# Lab notebook: a nanobody against a DUF3006 domain protein

The surface under study has two characters. One part is a greasy helical face, formed by the target's Val69, Leu72, Leu73 and Leu76, with Lys77 at its edge. The other is polar and largely acidic: Glu22, Glu23 and Glu24 in a loop, Glu40 in another, and the strand residues Asp8, Arg9, Asn25 and Gln26, with Leu18 as a greasy spot among them. The target is a DUF3006 domain-containing protein from Bacillales.

Target sequence: MSKKYTLDRIEEGKYVFLEYPEEENQLLIQVDQVDEIFHEGDIVSISSEEQQYRIELLIDETHITREKVNNLLEKLKNKK

The binder is a nanobody, a single antibody domain that reaches its target mainly through three loops, CDR1, CDR2 and CDR3. Its residues are numbered sequentially along the chain shown, not by an antibody scheme.

Starting design: EVQLVESGGGLVQAGGSLRLSCVASGINFISYLMAWYRQPPGNERDWVATIYRTEAIYADSVKGRFTVSRDNAKNTLYLQMNSLEPEDTATYYCWDYLRLIWGQGTLVTVSS

Computed backbone of the complex, before any changes:
Amino acid sequence: MSKKYTLDRIEEGKYVFLEYPEEENQLLIQVDQVDEIFHEGDIVSISSEEQQYRIELLIDETHITREKVNNLLEKLKNKK
Amino acid sequence: EVQLVESGGGLVQAGGSLRLSCVASGINFISYLMAWYRQPPGNERDWVATIYRTEAIYADSVKGRFTVSRDNAKNTLYLQMNSLEPEDTATYYCWDYLRLIWGQGTLVTVSS
């Protein structure tokens, strides 16, 4: 079964994924356990099958969320 | 319930430094999008800084003097304030953009 996560940070050779959207549970995955490269703020679907993690980047959700954040940050930069 | 509690405020002379803390309770991790605001006496609440995960942006009036950081293990957001000026006198609040909650505030008074 799969769950959505956001990549919160990369720390000590590990991805720190937080369960989307409440971010109340974390999942630590060693960077060298996956072939793909992920970046902070990526929204992903993670499933555990056959003793492996399968991580899929949710491109549209990642883009939409990043765009909303960027718009907020730009509005703040242009204020007092 | 979820609460934000600021601390570290006090009286400091101009040119001094303070570090404010915002500790979240009732949740496991502070939100990835947090801010510091301040309300000078008799004035509106003004934006100070926003942090998106590890990336921070600052109001022009505090750039180079204030630094925001976070420690997710301690569920804490920090504001390091250096080179304080009397116009920095205010009640400082943390703001959680995702949960839409304010902290209770901590008073910073900078004397000349």

Every structure and binding effect here is computed, not measured, and only experiments could confirm it.

In the starting model, CDR1 lies over the acidic loop: Asn28 hydrogen-bonds to the backbone of Glu24, Phe29 rests on Leu18, Glu24 and Gln26, and Tyr32 touches Glu23. Leu33, Thr50, Tyr52, Ile57 and Tyr97 cover the helical face with help from the framework's Trp47. Arg53 in CDR2 forms salt bridges with Asp8 and Glu23, Thr54 hydrogen-bonds to Glu40, and Arg99 in CDR3 reaches the backbone of Glu22.

## Trial 1: tyrosine 32 to serine, leucine 98 to phenylalanine

This edit pairs tyrosine 32 to serine in CDR1 with leucine 98 to phenylalanine in CDR3. It underperforms the starting design in silico, so the start remains the best design so far. Before the edit, Tyr32 lies against the target's Glu23, while Leu98 has no lasting contact. The variant's placement is too uncertain to show what replaces them. Serine gives up the ring's contact area, which may cost something, but the two changes cannot be separated here.

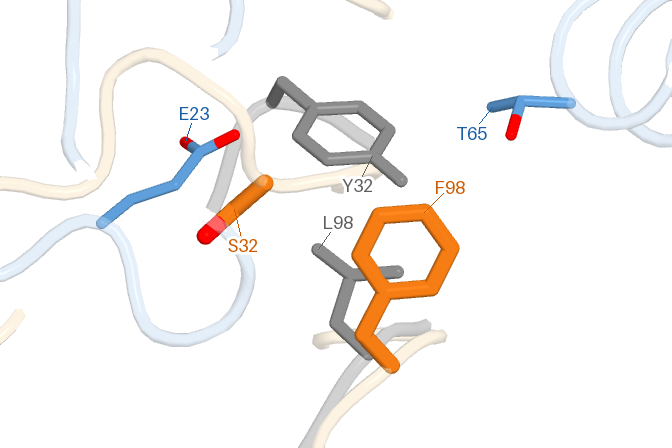
Tyrosine 32 to serine and leucine 98 to phenylalanine, with target residues Glu23 and Thr65; the old side chain is gray, the new one orange and the target's residues blue. The close-ups each come from a single predicted structure, whose polar contacts are dashed; the discussion ignores those that don't recur across predictions.

## Trial 2: phenylalanine 29 to histidine, arginine 99 to lysine

Phenylalanine 29 becomes histidine in CDR1 and arginine 99 becomes lysine in CDR3. The variant is predicted to bind about as tightly as the best design so far, which stays in place. His29 keeps Leu18 but loses Glu24 and Gln26. Lys99 only grazes Glu22 and Glu23, without Arg99's hydrogen bond. Arg53 also loses its salt bridge with Glu23, while Asp60 gains one with the target's Lys80. Gains and losses may roughly cancel.

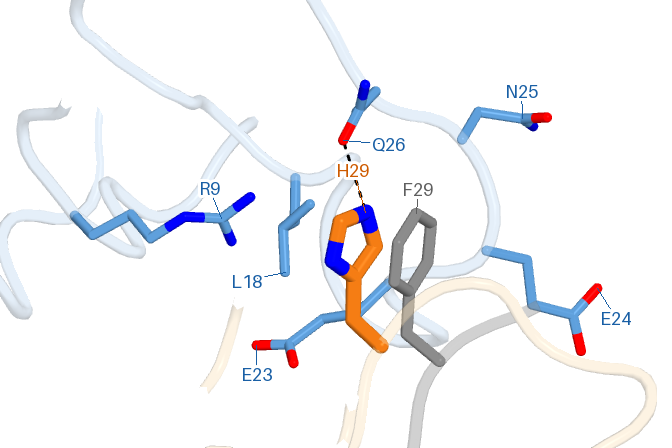
Phenylalanine 29 to histidine, with target residues Arg9, Leu18, Glu23, Glu24, Asn25 and Gln26.

## Trial 3: asparagine 28 to glycine, phenylalanine 29 to histidine, isoleucine 30 to leucine

Three neighbors in CDR1 change together: asparagine 28 to glycine, phenylalanine 29 to histidine and isoleucine 30 to leucine. The result is level with the best design so far, and nothing is carried forward. Gly28 has no side chain with which to keep Asn28's hydrogen bond to Glu24. His29, however, covers the same Leu18, Glu24 and Gln26 as the phenylalanine did, and Leu30 makes only a light contact with Glu23. Histidine's ring probably fills much of the same space.

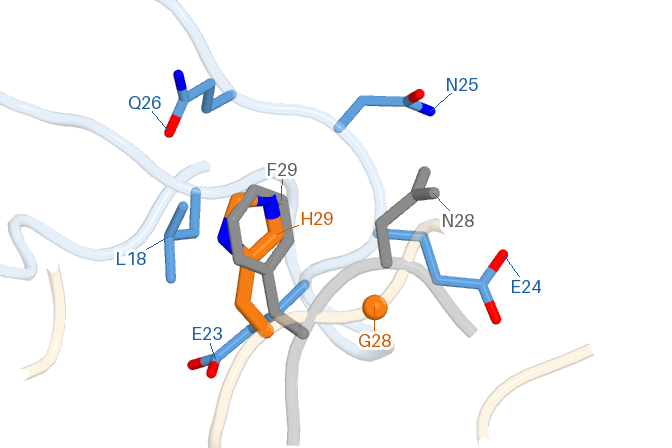
Asparagine 28 to glycine and phenylalanine 29 to histidine, with target residues Leu18, Glu23, Glu24, Asn25 and Gln26.

## Trial 4: phenylalanine 29 to leucine, glutamate 55 to phenylalanine, arginine 99 to tyrosine

Here phenylalanine 29 turns to leucine, glutamate 55 in CDR2 to phenylalanine, and arginine 99 to tyrosine. The variant is predicted to bind more weakly, and the best design so far is unchanged. Phe29 and Arg99 both have contacts to lose, on the strands and at Glu22; Glu55 has none that lasts. The new contacts cannot be read reliably. Tyrosine lacks arginine's positive charge, a plausible handicap beside so many glutamates, though any of the three edits could be to blame.

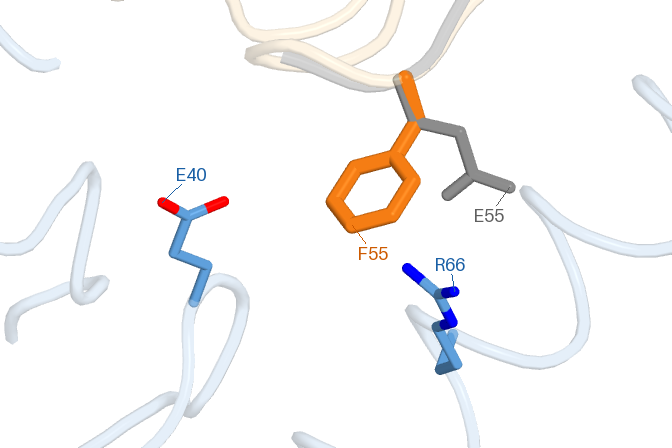
Glutamate 55 to phenylalanine, with target residues Glu40 and Arg66.

## Trial 5: asparagine 28 to threonine, arginine 53 to threonine, threonine 54 to glutamate

Asparagine 28 to threonine joins two CDR2 edits, arginine 53 to threonine and threonine 54 to glutamate. Together they underperform in silico, leaving the best design so far as it was. Arg53 had been paired with Asp8 and Glu23, and Thr54 had been bonded to Glu40. The set removes a positive charge and adds a negative one near target acids, which likely hurts. With no dependable model of the variant, the share of each edit stays open.

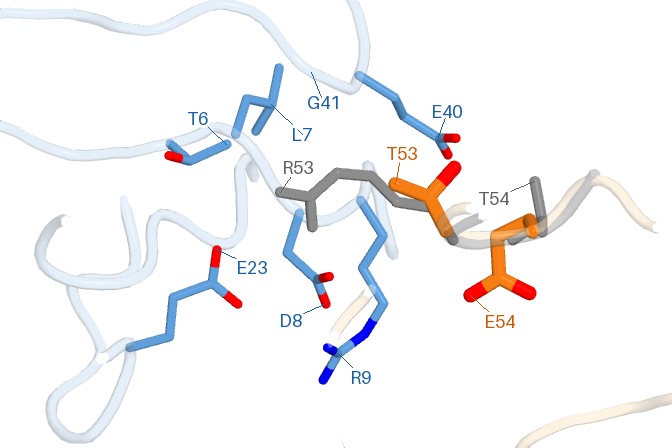
Arginine 53 to threonine and threonine 54 to glutamate, with target residues Thr6, Leu7, Asp8, Arg9, Glu23, Glu40 and Gly41.

## Trial 6: leucine 98 to phenylalanine, arginine 99 to lysine

Two adjacent CDR3 residues change, leucine 98 to phenylalanine and arginine 99 to lysine. The pair is predicted to bind more weakly than the best design so far, and neither edit is kept. Leu98 has no steady partner beforehand, whereas Arg99 holds the backbone of Glu22. Lysine preserves the positive charge, so charge alone does not account for the drop. The variant's contacts are too uncertain to supply another reason.

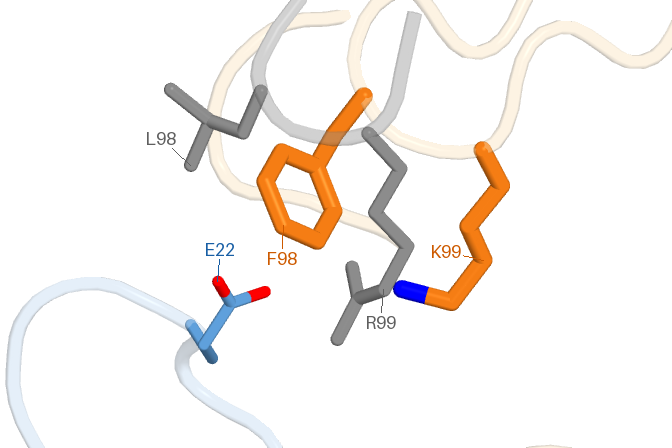
Leucine 98 to phenylalanine and arginine 99 to lysine, with target residue Glu22.

## Trial 7: asparagine 28 to glycine, threonine 54 to glutamate, tyrosine 97 to phenylalanine

One edit falls in each loop: asparagine 28 to glycine, threonine 54 to glutamate and tyrosine 97 to phenylalanine. The outcome is a near tie, so the best design so far stands. Gly28 only brushes Glu23 and Glu24, and Glu54 loses the hydrogen bond to Glu40. Phe97 still sits on Leu72, as Tyr97 did. That fits a greasy site where the aromatic ring matters more than tyrosine's hydroxyl.

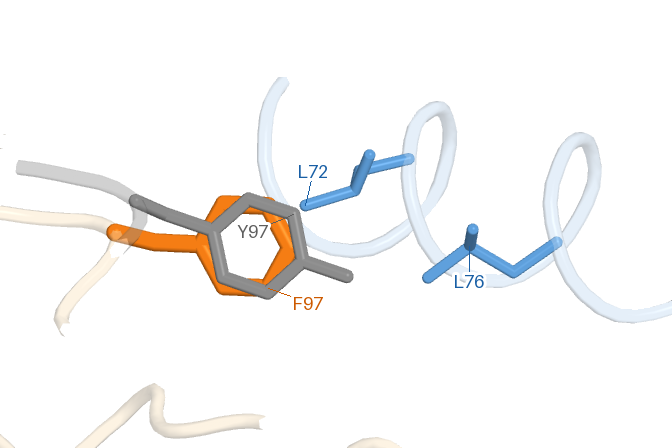
Tyrosine 97 to phenylalanine, with target residues Leu72 and Leu76.

## Trial 8: tyrosine 52 to valine, arginine 53 to glycine

Both edits are in CDR2: tyrosine 52 to valine and arginine 53 to glycine. This variant underperforms the best design so far, which carries on unaltered. Tyr52 had covered Val69 on the helix, and Arg53 had bridged to Asp8 and Glu23. Glycine has no side chain to carry a charge to those acids, a likely loss. Valine is also smaller than tyrosine, and the trial does not say which change weighs more.

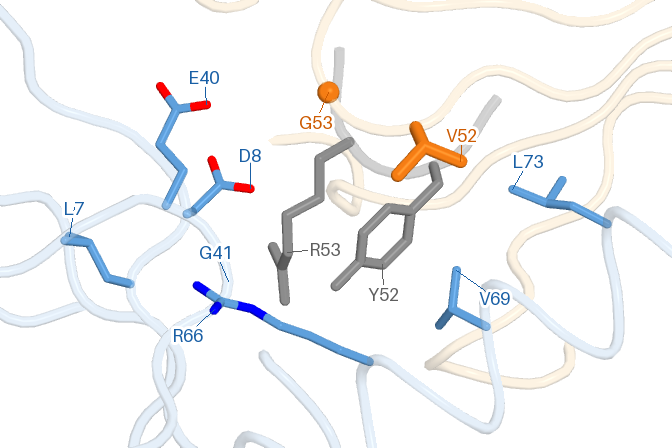
Tyrosine 52 to valine and arginine 53 to glycine, with target residues Leu7, Asp8, Glu40, Gly41, Arg66, Val69 and Leu73.

## Trial 9: asparagine 28 to glycine, tyrosine 32 to serine, arginine 99 to lysine

Asparagine 28 to glycine and tyrosine 32 to serine, both in CDR1, come with arginine 99 to lysine in CDR3. The combination outperforms in silico, and all three edits enter the best design so far. Gly28 scarcely meets Glu24, but Ser32 hydrogen-bonds to Glu23 through both its backbone and its side chain. Lys99 now bonds to the backbone of Glu22 and Glu23 and lies against Glu22 and Glu24. Arg53 shifts its salt bridge to Glu40. Small polar and positive groups plausibly suit this acidic loop, though no single edit earns the credit.

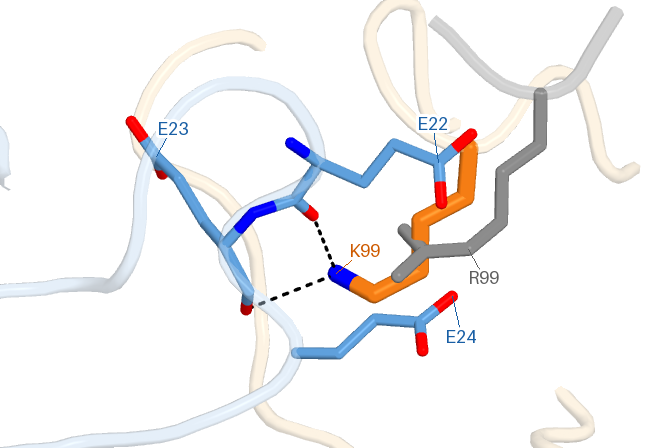
Arginine 99 to lysine, with target residues Glu22, Glu23 and Glu24.

## Trial 10: phenylalanine 29 to leucine, tyrosine 52 to aspartate, leucine 98 to phenylalanine

Phenylalanine 29 to leucine, tyrosine 52 to aspartate and leucine 98 to phenylalanine are tried on the new best design so far. Predicted binding is about the same, so none is adopted. Leu29 keeps Asn25 and Gln26 and adds Glu24; Phe98 keeps leucine's contacts with Glu22 and Glu23. Asp52, small and charged, hardly meets Val69 and Leu73, where Tyr52 had covered Arg66 and Val69. The retained contacts may offset that loss.

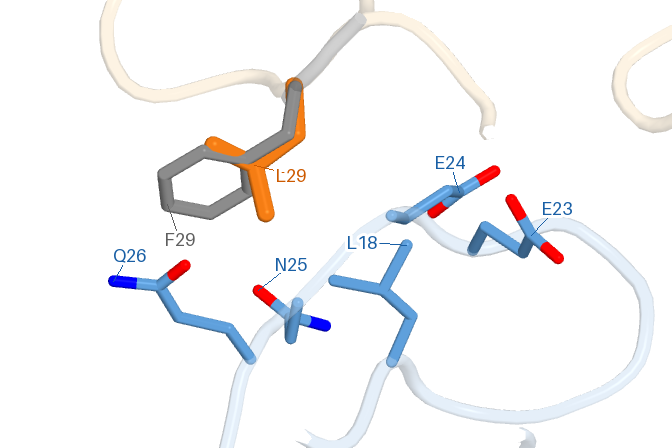
Phenylalanine 29 to leucine, with target residues Leu18, Glu23, Glu24, Asn25 and Gln26.

## Trial 11: phenylalanine 29 to tyrosine, threonine 50 to aspartate

Phenylalanine 29 becomes tyrosine and threonine 50, in CDR2, becomes aspartate. The variant is predicted to bind far more weakly, and the best design so far is retained. Phe29 had touched Asn25 and Gln26, while Thr50 had rested on Leu73 and Leu76. Placing a negative charge against those leucines is a probable problem, but the modelled pose is unreliable and tyrosine 29 could contribute.

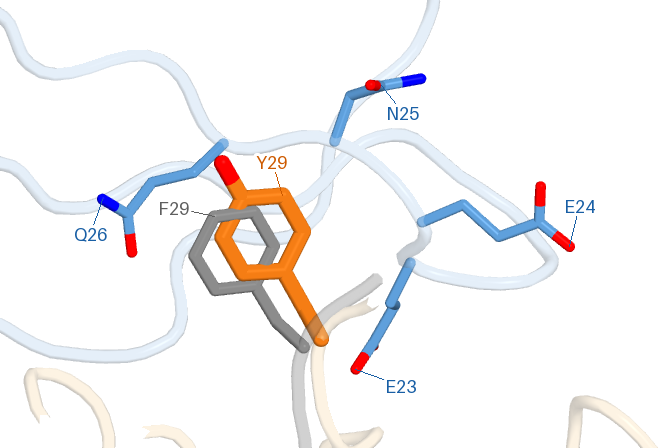
Phenylalanine 29 to tyrosine, with target residues Glu23, Glu24, Asn25 and Gln26.

## Trial 12: phenylalanine 29 to histidine, threonine 54 to glutamate

Phenylalanine 29 to histidine is combined with threonine 54 to glutamate. This version is predicted to bind more tightly, and both edits join the best design so far. His29 keeps Gln26 and exchanges Asn25 for Leu18. Position 54 has no steady contact before or after, and the framework's Arg70 loses a salt bridge with Asp8. Histidine's polar ring may suit this mixed patch, but the contacts do not fully explain the gain.

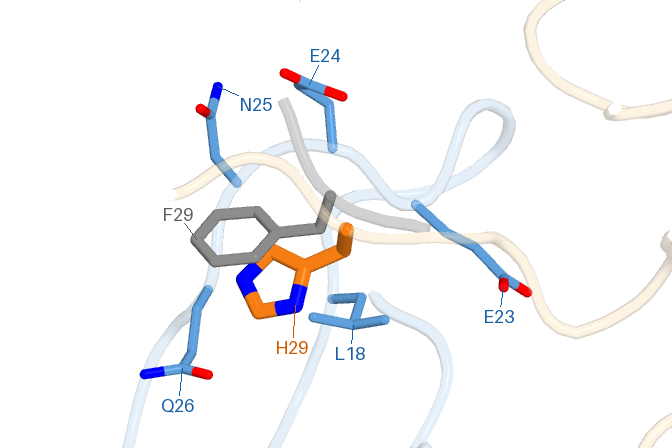
Phenylalanine 29 to histidine, with target residues Leu18, Glu23, Glu24, Asn25 and Gln26.

## Trial 13: leucine 33 to isoleucine, tyrosine 52 to asparagine, tyrosine 97 to histidine

All three edits face the helix: leucine 33 to isoleucine, tyrosine 52 to asparagine and tyrosine 97 to histidine. The set underperforms by a wide margin in silico, and the best design so far keeps its original residues. Leu33 had covered Val69 and Leu72, Tyr52 had met Arg66 and Val69, and Tyr97 had sat on Leu72. Asparagine and histidine bring more polarity to a greasy face, a likely cost. The variant's own contacts are unclear.

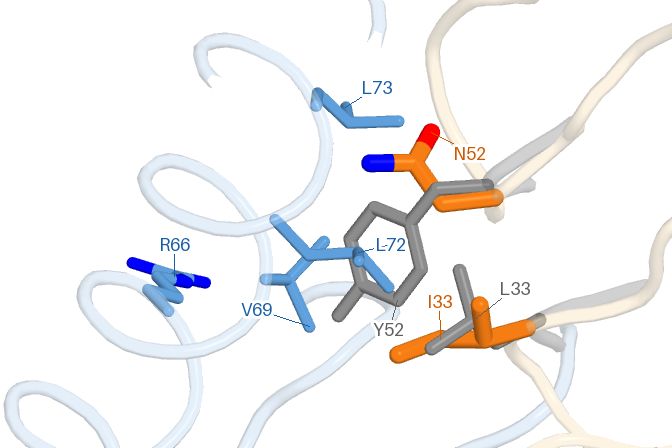
Leucine 33 to isoleucine and tyrosine 52 to asparagine, with target residues Arg66, Val69, Leu72 and Leu73.

## Trial 14: arginine 53 to isoleucine, tyrosine 97 to phenylalanine

Arginine 53 to isoleucine accompanies tyrosine 97 to phenylalanine. Predicted binding is weaker, so the best design so far holds. Ile53 still touches Glu40 but loses the arginine's hydrogen bonds to the backbone of Leu7 and Asp8, which a greasy side chain cannot make. Phe97 stays on Leu72. Leu33 meanwhile leaves Val69 and Leu72, so the damage extends beyond position 53.

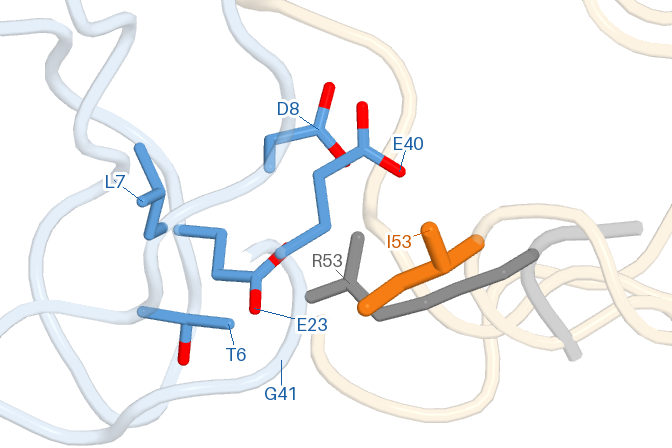
Arginine 53 to isoleucine, with target residues Thr6, Leu7, Asp8, Glu23, Glu40 and Gly41.

## Trial 15: glutamate 55 to valine, lysine 99 to arginine

Glutamate 55 to valine is joined by lysine 99 back to arginine. The result is a large predicted loss of binding, and the best design so far keeps Glu55 and Lys99. Glu55 had a salt bridge with the target's Arg66, and Lys99 held the backbone of Glu22 and Glu23. Valine has no charge to offer Arg66, a reasonable partial explanation. The effect of arginine cannot be isolated.

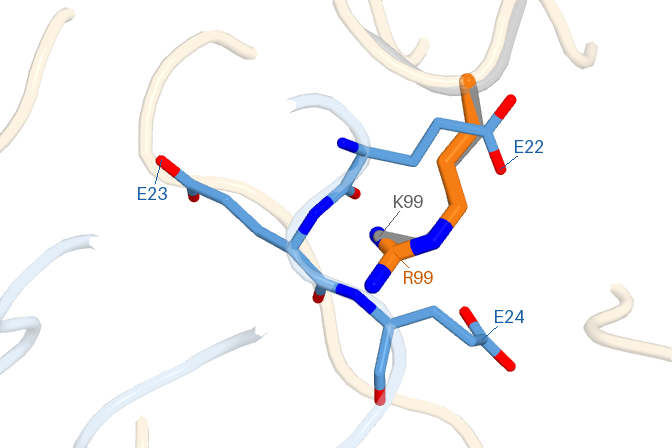
Lysine 99 to arginine, with target residues Glu22, Glu23 and Glu24.

## Trial 16: glycine 28 to asparagine, alanine 56 to leucine

Glycine 28 returns to asparagine, and alanine 56 in CDR2 becomes leucine. The variant outperforms in silico, and both edits pass into the best design so far. Neither new side chain has a steady target contact. Nearby, His29 gains a hydrogen bond to the backbone of Glu23 and touches Asn25, and Ile27 meets Glu24; Ser31, Leu33 and Tyr52 each lose a contact. Any benefit may be indirect, and the contacts do not settle its source.

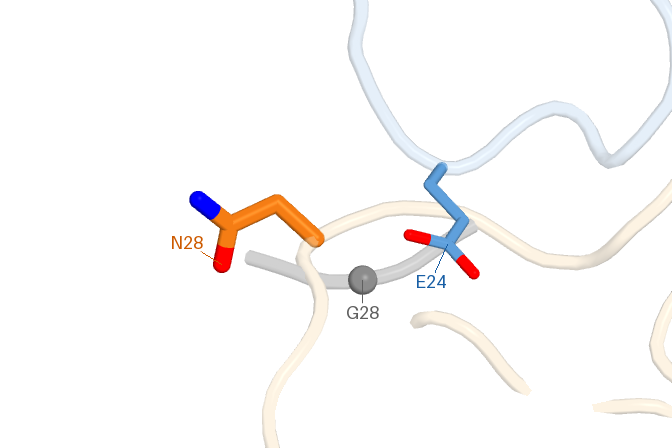
Glycine 28 to asparagine, with target residue Glu24.

## Trial 17: serine 32 to proline, leucine 98 to phenylalanine

Serine 32 to proline is tested with leucine 98 to phenylalanine. Binding is predicted to be far weaker, and the best design so far does not change. Ser32's hydrogen bonds to Glu23 vanish, and Pro32 just skims Asp8. Phe98 moves from Glu22 and Glu23 to Val69, while Lys99 loses its bonds to the loop backbone. Proline's nonpolar side chain cannot replace serine's hydrogen bond, which probably contributes.

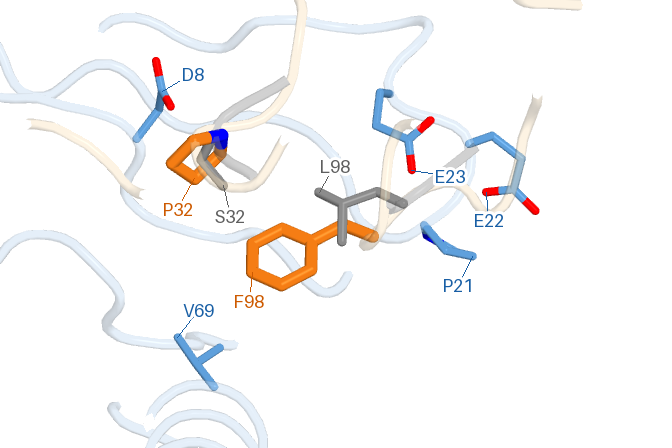
Serine 32 to proline and leucine 98 to phenylalanine, with target residues Asp8, Pro21, Glu22, Glu23 and Val69.

## Trial 18: isoleucine 27 to leucine, serine 32 to tyrosine

Isoleucine 27 to leucine and serine 32 to tyrosine both alter CDR1. The pair falls far behind the best design so far in silico, and neither is carried forward. Leu27 no longer meets Glu24. Tyr32 lies on Thr6 instead of bonding to Glu23, His29 loses its bond to that residue's backbone, and Leu33 leaves Leu72. Tyrosine's bulk may disturb the compact arrangement that serine allows, though leucine 27 may share the blame.

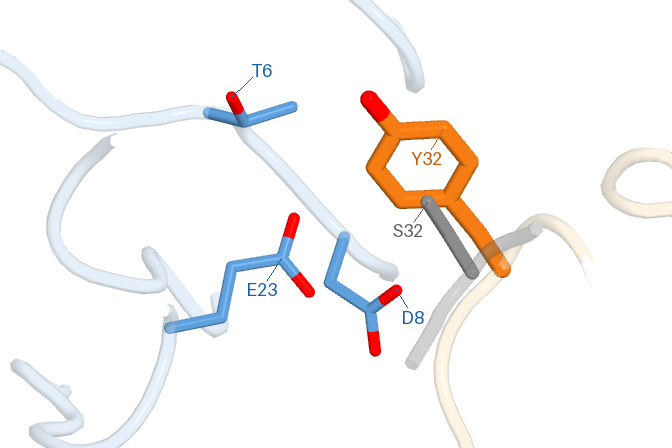
Serine 32 to tyrosine, with target residues Thr6, Asp8 and Glu23.

## The final design and what this target wants

The overall best is the design from trial 16. It differs from the start by histidine 29, serine 32, glutamate 54, leucine 56 and lysine 99, and is predicted to bind far more tightly, with moderate confidence in its modelled interface.

Final design: EVQLVESGGGLVQAGGSLRLSCVASGINHISSLMAWYRQPPGNERDWVATIYREELIYADSVKGRFTVSRDNAKNTLYLQMNSLEPEDTATYYCWDYLKLIWGQGTLVTVSS

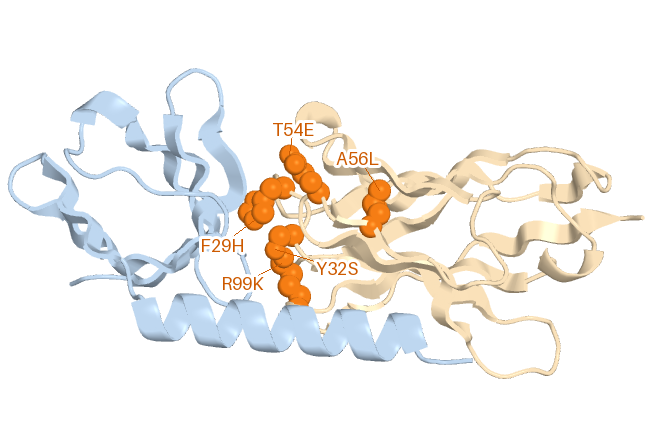
The whole final complex, with the target pale blue, the binder pale orange and the side chains that differ from the start as orange spheres.

Against the helical face, the predictions favor greasy and aromatic side chains: Leu33 and Tyr97 on Leu72, Tyr52 on Val69, and Trp47, Thr50 and Ile57 around Leu73 and Leu76. Phenylalanine at 97 keeps its contact, but its trials end level or worse. Aspartate at 50 and the joint polar edits at 52 and 97 accompany large losses, although aspartate at 52 is tolerated in one combination.

Against the acidic loop, they favor small polar or positive groups. Serine 32 and lysine 99 both hold Glu23 in the final model, and lysine also holds Glu22. Both depend on context, since each also appears in weaker combinations. Histidine 29 is level or better wherever it is tried, while tyrosine there appears only in a large loss.

Arginine 53 is worth keeping: threonine, glycine and isoleucine all come with weaker predicted binding. Glutamate 55 also looks worth keeping, since neither phenylalanine nor valine accompanies a gain. Phenylalanine 98 never appears in an improvement. Glutamate 54 sits near the target's Glu40, a like-charge pairing that may be a weakness even in the best design, and leucine 56 has no contact to explain its place. Because every trial combines edits, these remain leanings to be tested one change at a time.